The binder covers a small patch on its target, an NAD-binding protein from Microbacterium. The patch consists mainly of a short stretch of helix and the loops at either end. Leucine, alanine and threonine side chains form its middle, with a glutamate toward one edge and an arginine toward the other.

The target sequence is: MEGLGPVLDALAAPGGVEVIGTDPADAQTVKLLSNLLWFGQVIAVTEALLLGRAMGLEPATLRALLATRAGSSVVLERDYEAVLRGDYMASFSLDRVIEQLATASALATELHVPFELSTLVEKTHRAAREAFGPIAGELLAARLLEERDGRALRA

The starting design, a 92-residue minibinder, is: GDDERAEKQLEALEIVLEGVELSPTLEGQLGLAEIALDFAEEDIAQIEKNMEKYKKAGNTKVYNRLKELKAQHLVIKKQFEEKIAELEAALA

Structure prediction before any mutation:
């Protein structure tokens, strides 16, 4: 997600709307939308696995079962194994996650696009930032939800 | 492609079979095994449809790979059937 910094920087500056862009073919716009999906999928996958564990299903086995089926995503199939090892990744800071979610929210407001789910996604990532600070950890929202549930998903 | 997807599905079922007993209750183990059996049956049905497609298209390489994957899915289907029977007996 290295290419998202310029979008956030431009949003914060005078005349920044040009980097946000309304052109659907804009590569920075597509990257923002791709990351929006990724940020939401972290929350959704975490909730599904926590619910499955509460129902008596072991999380790593449940992830494997679901990973090739309807409802899967790159997060569930590929990236979530890190959480199951206790690794919340370190390539992207929570501040940058929140900045991109805020950028997407501002665009949705300006363009009158419904954004109810993604507003909750942003709230959850912001709560993780409050709990763990501004450091790297793009999967730390999963850790927040694990702690609220009372136990990590890893074995 | 279709053979790559079937291969990934088989690998996932193998992981589930090896991990089914990691679930802490027999009811959870049975639930996972039953869902995995359903998926194995769905995979076999889809593989058979794809085999017919590639046979008609004359793509013998993909056809033969799917035939191998079907055989492997049939083996793991039987393994899940056996696991389910064991768990049902333990829960009786």
């Amino acid at each position: 997600m290295e290419g998202l910094g310029p979008v956030l920087d431009a949003l914060a500056a005078p005349g920044g709307v040009e980097v946000i862009g309304t052109d659907p073919a804009d590569a920075q716009t597509v990257k923002l939308l791709s990351n929006l999906l990724w940020f939401g999928q972290v929350i959704a996958v975490t909730e599904a696995l926590l619910l499955g564990r509460a129902m008596g299903l072991e999380p790593a086995t449940l992830r494997a079962l679901l990973a090739t089926r309807a409802g899967s995503s790159v997060v569930l199939e590929r990236d979530y194994e890190a959480v199951l090892r206790g690794d919340y990744m370190a390539s992207f800071s929570l501040d940058r996650v929140i900045e991109q979610l805020a950028t997407a929210s501002a665009l949705a407001t300006e363009l009158h696009v419904p954004f109810e789910l993604s507003t909750l996604v942003e709230k959850t990532h912001r709560a993780a930032r409050e709990a763990f600070g501004p450091i790297a950890g793009e999967l730390l929202a999963a850790r927040l939800l694990e702690e609220r549930d009372g136990r990590a998903l890893r074995a | 492609g279709d053979d790559e997807r079937a291969e990934k599905q088989l690998e996932a079922l193998e992981i589930v079979l090896e991990g089914v007993e990691l679930s802490p209750t027999l009811e959870g183990q049975l639930g996972l095994a039953e869902i995995a059996l359903d998926f194995a049956e769905e995979d076999i049905a889809q593989i058979e449809k794809n085999m017919e497609k590639y046979k008609k298209a004359g793509n013998t390489k993909v056809y033969n790979r799917l035939k191998e994957l079907k055989a492997q899915h049939l083996v793991i289907k039987k393994q899940f059937e056996e696991k389910i029977a064991e768990l049902e007996a333990a829960l009786a």

The binder meets the patch with two helices and the loop between them. Its Ile15, Val16, Leu32, Ile35 and Phe39 lie across the target's Leu57, Thr61, Ala64 and Leu65. At one edge, binder Gly19 and Ser23 hydrogen-bond to target Thr61 and Glu58, respectively; at the other, binder Asp43 forms a salt bridge with target Arg69. Each round alters the best design so far, called the template, and is judged against it. All structures and outcomes here are computational predictions, and no binding has been measured.

## Round 1: Val20 to Met

Val20, on the binder's first helix, only grazes the target's Thr61. Following the change of Val20 to Met, the binder is predicted to hold the target less tightly. Methionine also just brushes Thr61, while binder Gln9 trades its packing on target Arg69 for a hydrogen bond to the backbone of Thr68. The longer side chain may add flexibility without finding surface to cover.

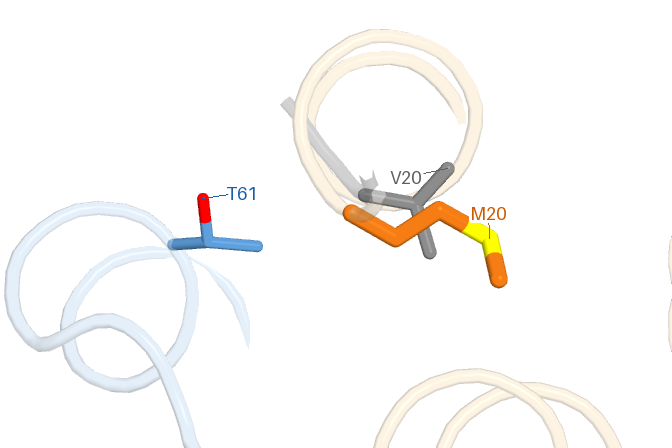
Val20 to Met beside target Thr61, with the old side chain in gray, the new one in orange and the target in blue. These views use one predicted model apiece and draw its polar contacts as dashes; the text follows the consensus of the predictions, so the two can differ.

## Round 2: Gly31 to Arg

Gly31, on the binder's second helix, has no steady contact with the target. The predicted effect of Gly31 to Arg on affinity is beneficial, and this variant becomes the template. Arginine packs against target Leu57 and hydrogen-bonds to the backbone of Met55, and binder Gln9 gains a hydrogen bond to the backbone of target Thr68. The gain plausibly comes from covering an unused part of the patch, and replacing glycine may also steady the helix.

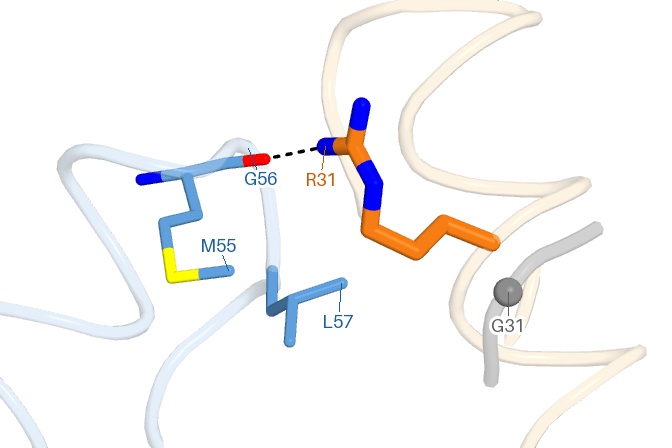
Gly31 to Arg, with target Met55, Gly56 and Leu57.

## Round 3: Glu42 to Asp

Glu42, further along the binder's second helix, makes no lasting contact with the target. Glu42 to Asp is expected to weaken binding. Aspartate makes none either, so the contacts do not explain the result, although aspartate is generally less suited to a helix than glutamate.

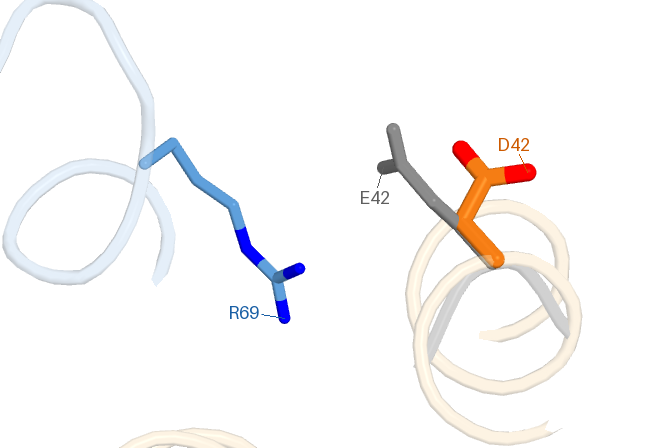
Glu42 to Asp, with target Arg69.

## Round 4: Lys8 to Glu

Lys8, early in the binder's first helix, lightly touches target Thr68 and Glu77. In the model, the Lys8 to Glu variant looks like a step backward. The glutamate still skims Thr68 but no longer reaches Glu77. Reversing the charge near an acidic target residue may turn a weak attraction into repulsion.

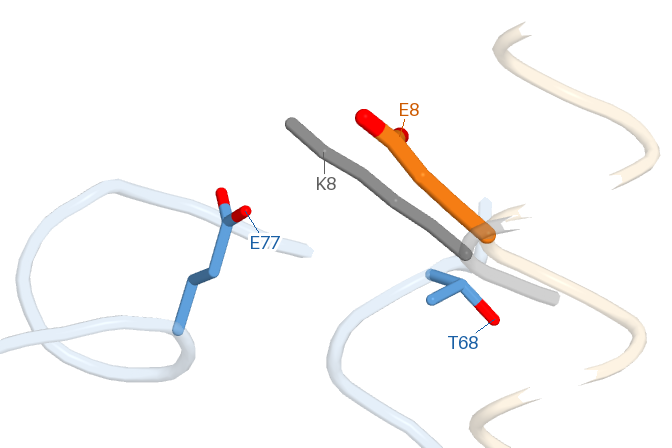
Lys8 to Glu, with target Thr68 and Glu77.

## Round 5: Leu32 to Glu

Leu32, on the binder's second helix, rests on target Thr61 in the template. For Leu32 to Glu, the computed call is much worse. The model no longer places the binder with confidence, so no new contacts can be described. A carboxylate is probably costly to strip of water in this largely nonpolar part of the interface.

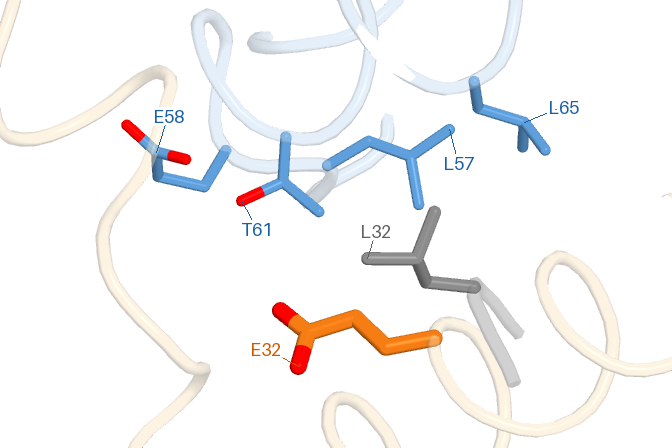
Leu32 to Glu, laid onto the earlier design's pose, with target Leu57, Glu58, Thr61 and Leu65.

## Round 6: Phe39 to His

Phe39, on the binder's second helix, lies against target Leu65 and Arg69. The prediction is that Phe39 to His greatly weakens binding. No reliable pose emerges. Histidine keeps a flat ring but is smaller and more polar, which suggests that a ring alone is not enough to cover the leucine and the arginine's hydrocarbon stem.

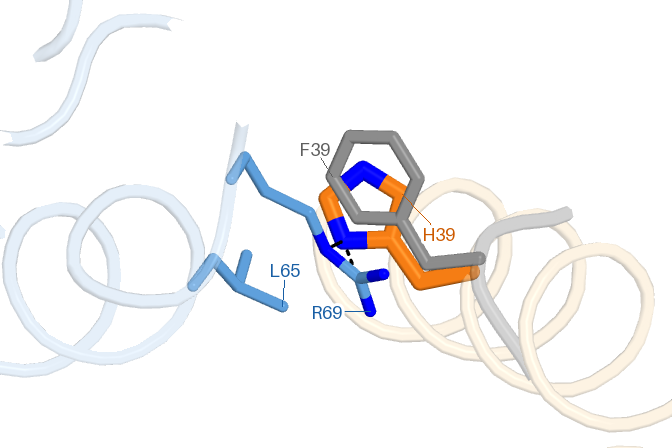
Phe39 to His, with target Leu65 and Arg69.

## Round 7: Phe39 to Glu

The same phenylalanine, spanning target Leu65 and Arg69, now gives way to an acid. Following Phe39 to Glu, the binder is expected to bind less tightly. Glutamate touches both residues and forms a salt bridge with Arg69, but binder Ile35 loses its contact with Leu65, and binder Gly19 its hydrogen bond to Thr61. The new charge pair apparently cannot repay the loss of nonpolar cover.

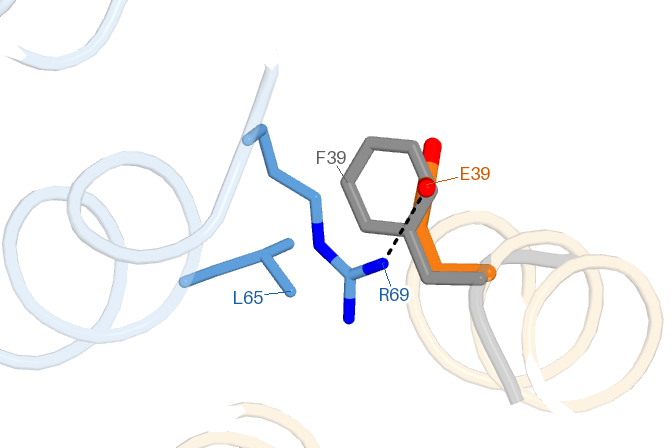
Phe39 to Glu, with target Leu65 and Arg69.

## Round 8: Leu22 to Phe

Leu22, at the end of the binder's first helix, leans on target Glu58. The modelled effect of Leu22 to Phe on affinity is detrimental. Phenylalanine leans on the same residue and reaches nothing new. The contacts give no clear cause, though a bulky ring may be a poor neighbour for a charged edge.

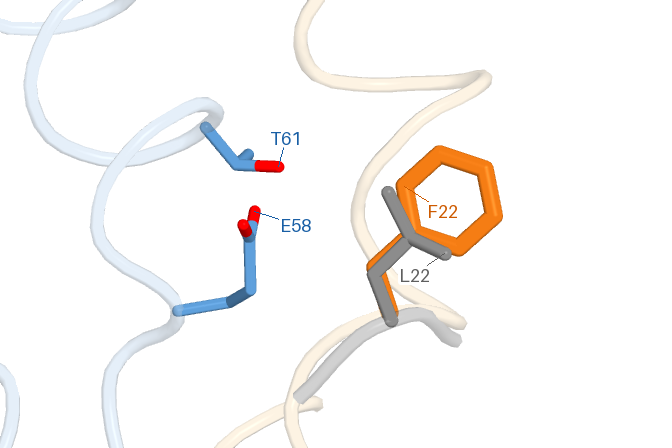
Leu22 to Phe, with target Glu58 and Thr61.

## Round 9: Arg31 to Leu

The binder's Arg31 packs on target Leu57 and hydrogen-bonds to the backbone of Met55. Arg31 to Leu is expected to improve binding, and the variant becomes the template. Leucine keeps the contact with Leu57 but gives up the hydrogen bond, and the bond from binder Gly19 to target Thr61 also lapses. Taken with round 2, this suggests that the position's value lies in covering Leu57, which a compact nonpolar side chain can do without bringing a charge along.

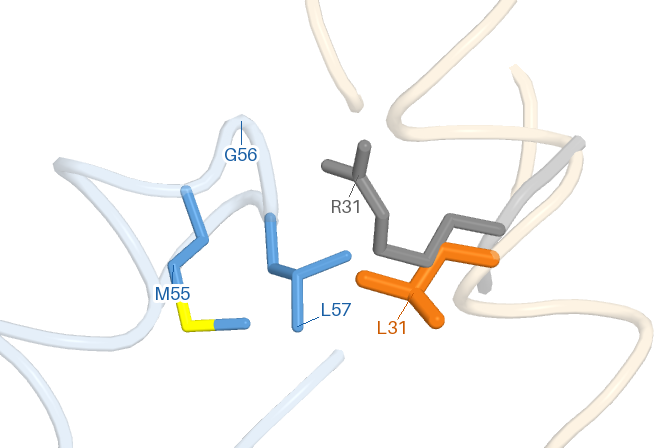
Arg31 to Leu, with target Met55, Gly56 and Leu57.

## Round 10: Ile35 to Phe

Ile35, midway along the binder's second helix, sits against target Leu65. In the prediction, the Ile35 to Phe variant looks like an even trade, and the template stays. The ring contacts target Leu57 in place of Leu65. Exchanging one leucine partner for another may leave a similar amount of nonpolar surface buried.

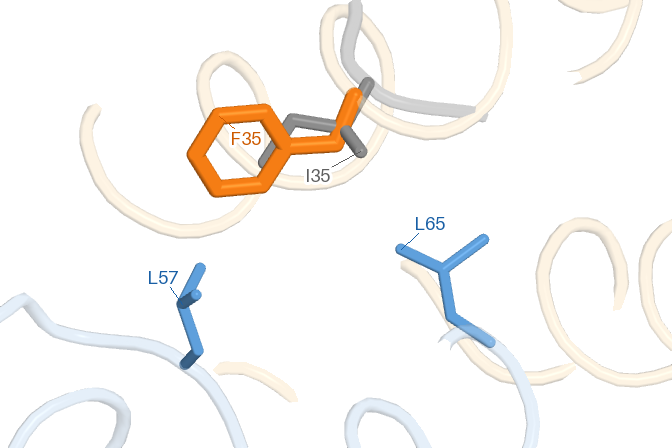
Ile35 to Phe, with target Leu57 and Leu65.

## Round 11: Val16 to Ser

Val16, on the binder's first helix, nestles against target Thr61 and Leu65. For Val16 to Ser, the predicted verdict is far worse. The model cannot settle on a bound arrangement. Serine probably leaves a gap and an unsatisfied hydroxyl at the centre of the interface, where valine supplies close nonpolar packing.

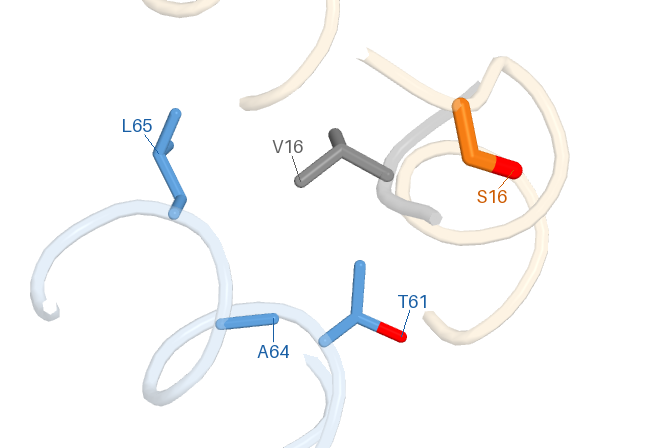
Val16 to Ser, laid onto the earlier design's pose, with target Thr61, Ala64 and Leu65.

## Round 12: Leu13 to Thr

Leu13, on the binder's first helix, makes only glancing contact with target Leu65 and Arg69. The model suggests that Leu13 to Thr leaves binding about unchanged, so the template is kept. Threonine has no steady target contact. Elsewhere, binder Val16 picks up target Ala64 and Gly19 regains its bond to Thr61, while Gln9 loses its bond to Thr68. The leucine seems peripheral, and these shifts may offset one another.

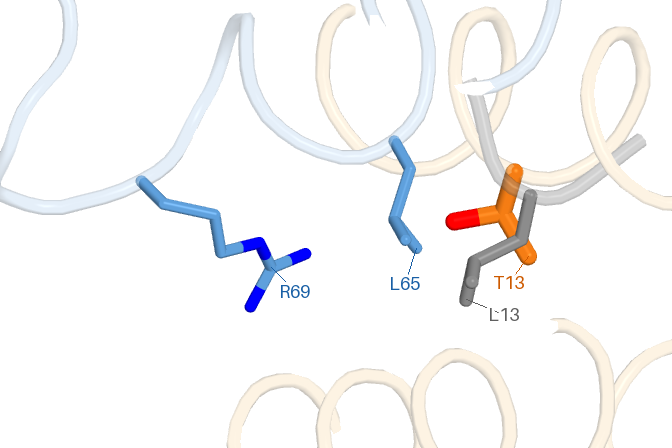
Leu13 to Thr, with target Leu65 and Arg69.

## Round 13: Phe39 to Asn

The binder's Phe39 still covers target Leu65 and Arg69. Following Phe39 to Asn, the binder is predicted to bind less tightly. Asparagine retains Arg69 but loses Leu65, and binder Gln9 loses its bond to target Thr68. New contacts from binder Val16 to Ala64, Gly19 to Thr61 and Leu32 to Leu57 do not compensate. As with histidine and glutamate, a smaller, polar side chain appears a poor substitute for the phenyl ring.

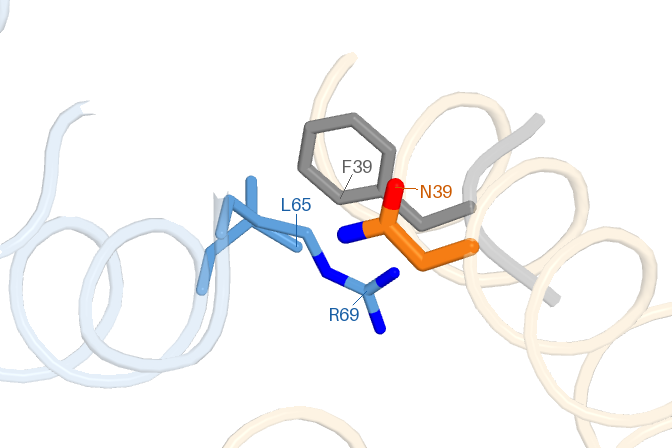
Phe39 to Asn, with target Leu65 and Arg69.

## Round 14: Ser23 to Ile

Ser23, in the loop joining the two binder helices, hydrogen-bonds to the backbone of target Glu58. The computed effect of Ser23 to Ile on affinity is strongly detrimental. The binder's placement becomes uncertain. Isoleucine has no hydroxyl to offer the target backbone, and its branched bulk may also crowd the loop.

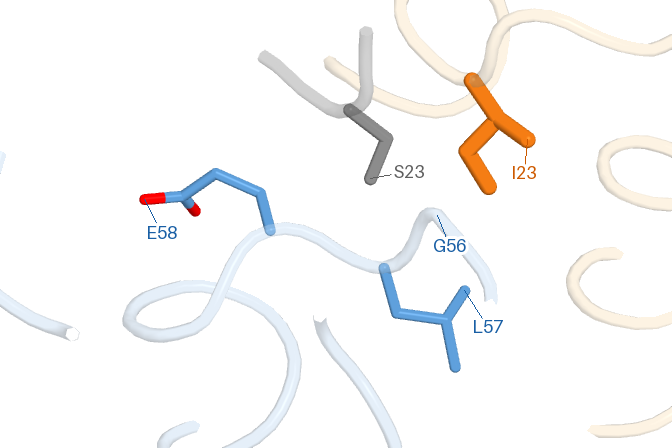
Ser23 to Ile, with target Gly56, Leu57 and Glu58.

## Round 15: Gln9 to Tyr and Phe39 to Gln

Gln9, on the binder's first helix, touches target Thr68 and hydrogen-bonds to its backbone, while Phe39 covers Leu65 and Arg69. Together, Gln9 to Tyr and Phe39 to Gln are expected to weaken binding severely. Tyrosine packs on Thr68 and Arg69 without the backbone bond. The new Gln39 touches Leu65 and hydrogen-bonds to Arg69, and binder Gly19 recovers its bond to Thr61. The result fits the other polar replacements of Phe39, but the loss cannot be assigned to either change alone.

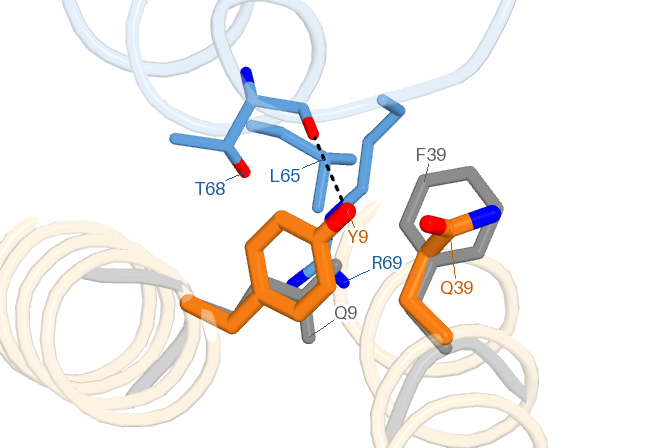
Gln9 to Tyr and Phe39 to Gln, with target Leu65, Thr68 and Arg69.

## Round 16: Gln9 to Arg

Here the binder's Gln9, with its packing and backbone hydrogen bond at target Thr68, changes alone. The Gln9 to Arg variant looks, in the model, like a large step backward. Arginine preserves the hydrogen bond but presses against target Arg69. Repulsion between the two positive charges is the likely cause.

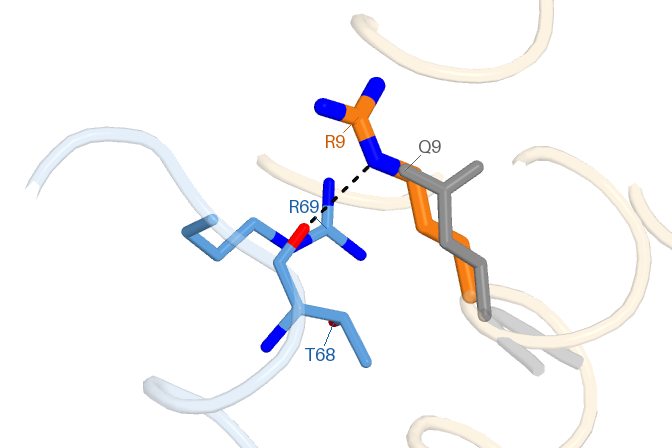
Gln9 to Arg, with target Thr68 and Arg69.

## Round 17: Leu22 to Lys and Leu32 to Met

The binder's Leu22 rests on target Glu58, and its Leu32 on Thr61. For Leu22 to Lys with Leu32 to Met, the computed call is better, and both changes enter the template. Methionine reaches target Leu57 and Leu62 as well as Thr61, and binder Gly19 again bonds to Thr61. Lysine packs on Glu58, with no salt bridge evident. Broader nonpolar packing and a positive charge beside the glutamate could each help, but this round does not separate them.

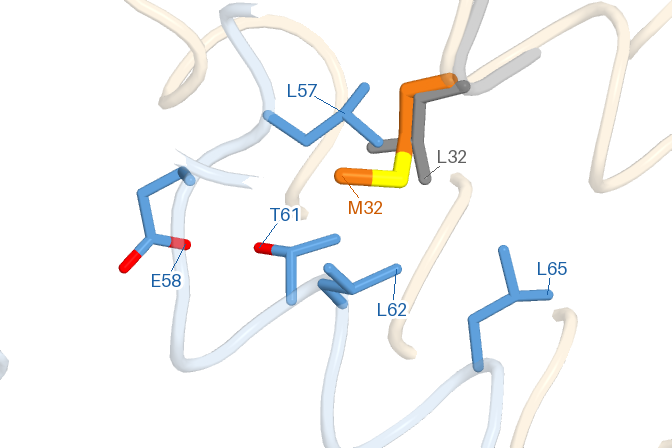
Leu32 to Met, with target Leu57, Glu58, Thr61, Leu62 and Leu65.

## Round 18: Arg5 to Ile and Ser23 to Pro

Arg5, near the start of the binder's first helix, just brushes target Thr68, and Ser23 bonds to the backbone of Glu58. The prediction is that Arg5 to Ile with Ser23 to Pro weakens binding. Isoleucine makes no steady contact. Proline packs on target Leu57 and Glu58, but the serine's hydrogen bond is gone, as is the one from binder Gly19 to Thr61. Losing these bonds is a plausible cause, consistent with round 14, although the change at position 5 may contribute.

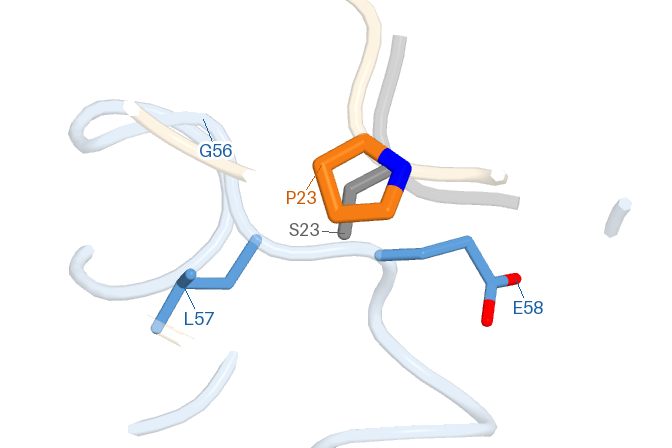
Ser23 to Pro, with target Gly56, Leu57 and Glu58.

## What the target favors

The best design is the template from round 17, which differs from the start by Leu22 to Lys, Gly31 to Leu and Leu32 to Met. It is predicted to bind far better than the starting design, and its interface is modelled with confidence.

Its sequence is: GDDERAEKQLEALEIVLEGVEKSPTLEGQLLMAEIALDFAEEDIAQIEKNMEKYKKAGNTKVYNRLKELKAQHLVIKKQFEEKIAELEAALA

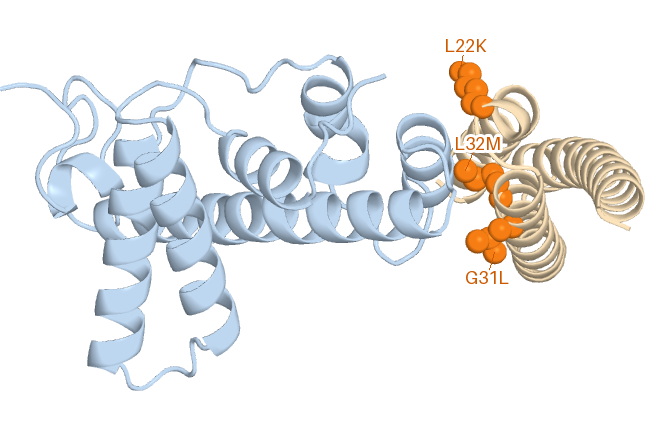
The final complex, with the target in pale blue, the binder in pale orange and the side chains that differ from the start as orange spheres.

The predictions favor a nonpolar centre. Binder Val16 covers target Thr61 and Leu65, Leu31 covers Met55 and Leu57, and Met32 spans Leu57, Thr61 and Leu62. Position 35 accepts either isoleucine or phenylalanine, whereas position 39, over Leu65 and Arg69, does best with phenylalanine. Every polar replacement tried at 16, 32 or 39 fares worse, even when it adds a salt bridge.

At the edges, the predictions favor a small hydrogen-bonding serine at binder position 23, facing the backbone of target Glu58, and a neutral glutamine at 9, facing that of Thr68. The Gly19 backbone bond to Thr61 and the Asp43 salt bridge to Arg69 are present in the best design, though neither residue is varied. Lysine at 22 is compatible with Glu58, but its own contribution is unresolved. The predictions argue against a positive charge at 9 beside target Arg69, a negative one at 8 near Glu77, and larger side chains at 20 or 22 that reach no new surface.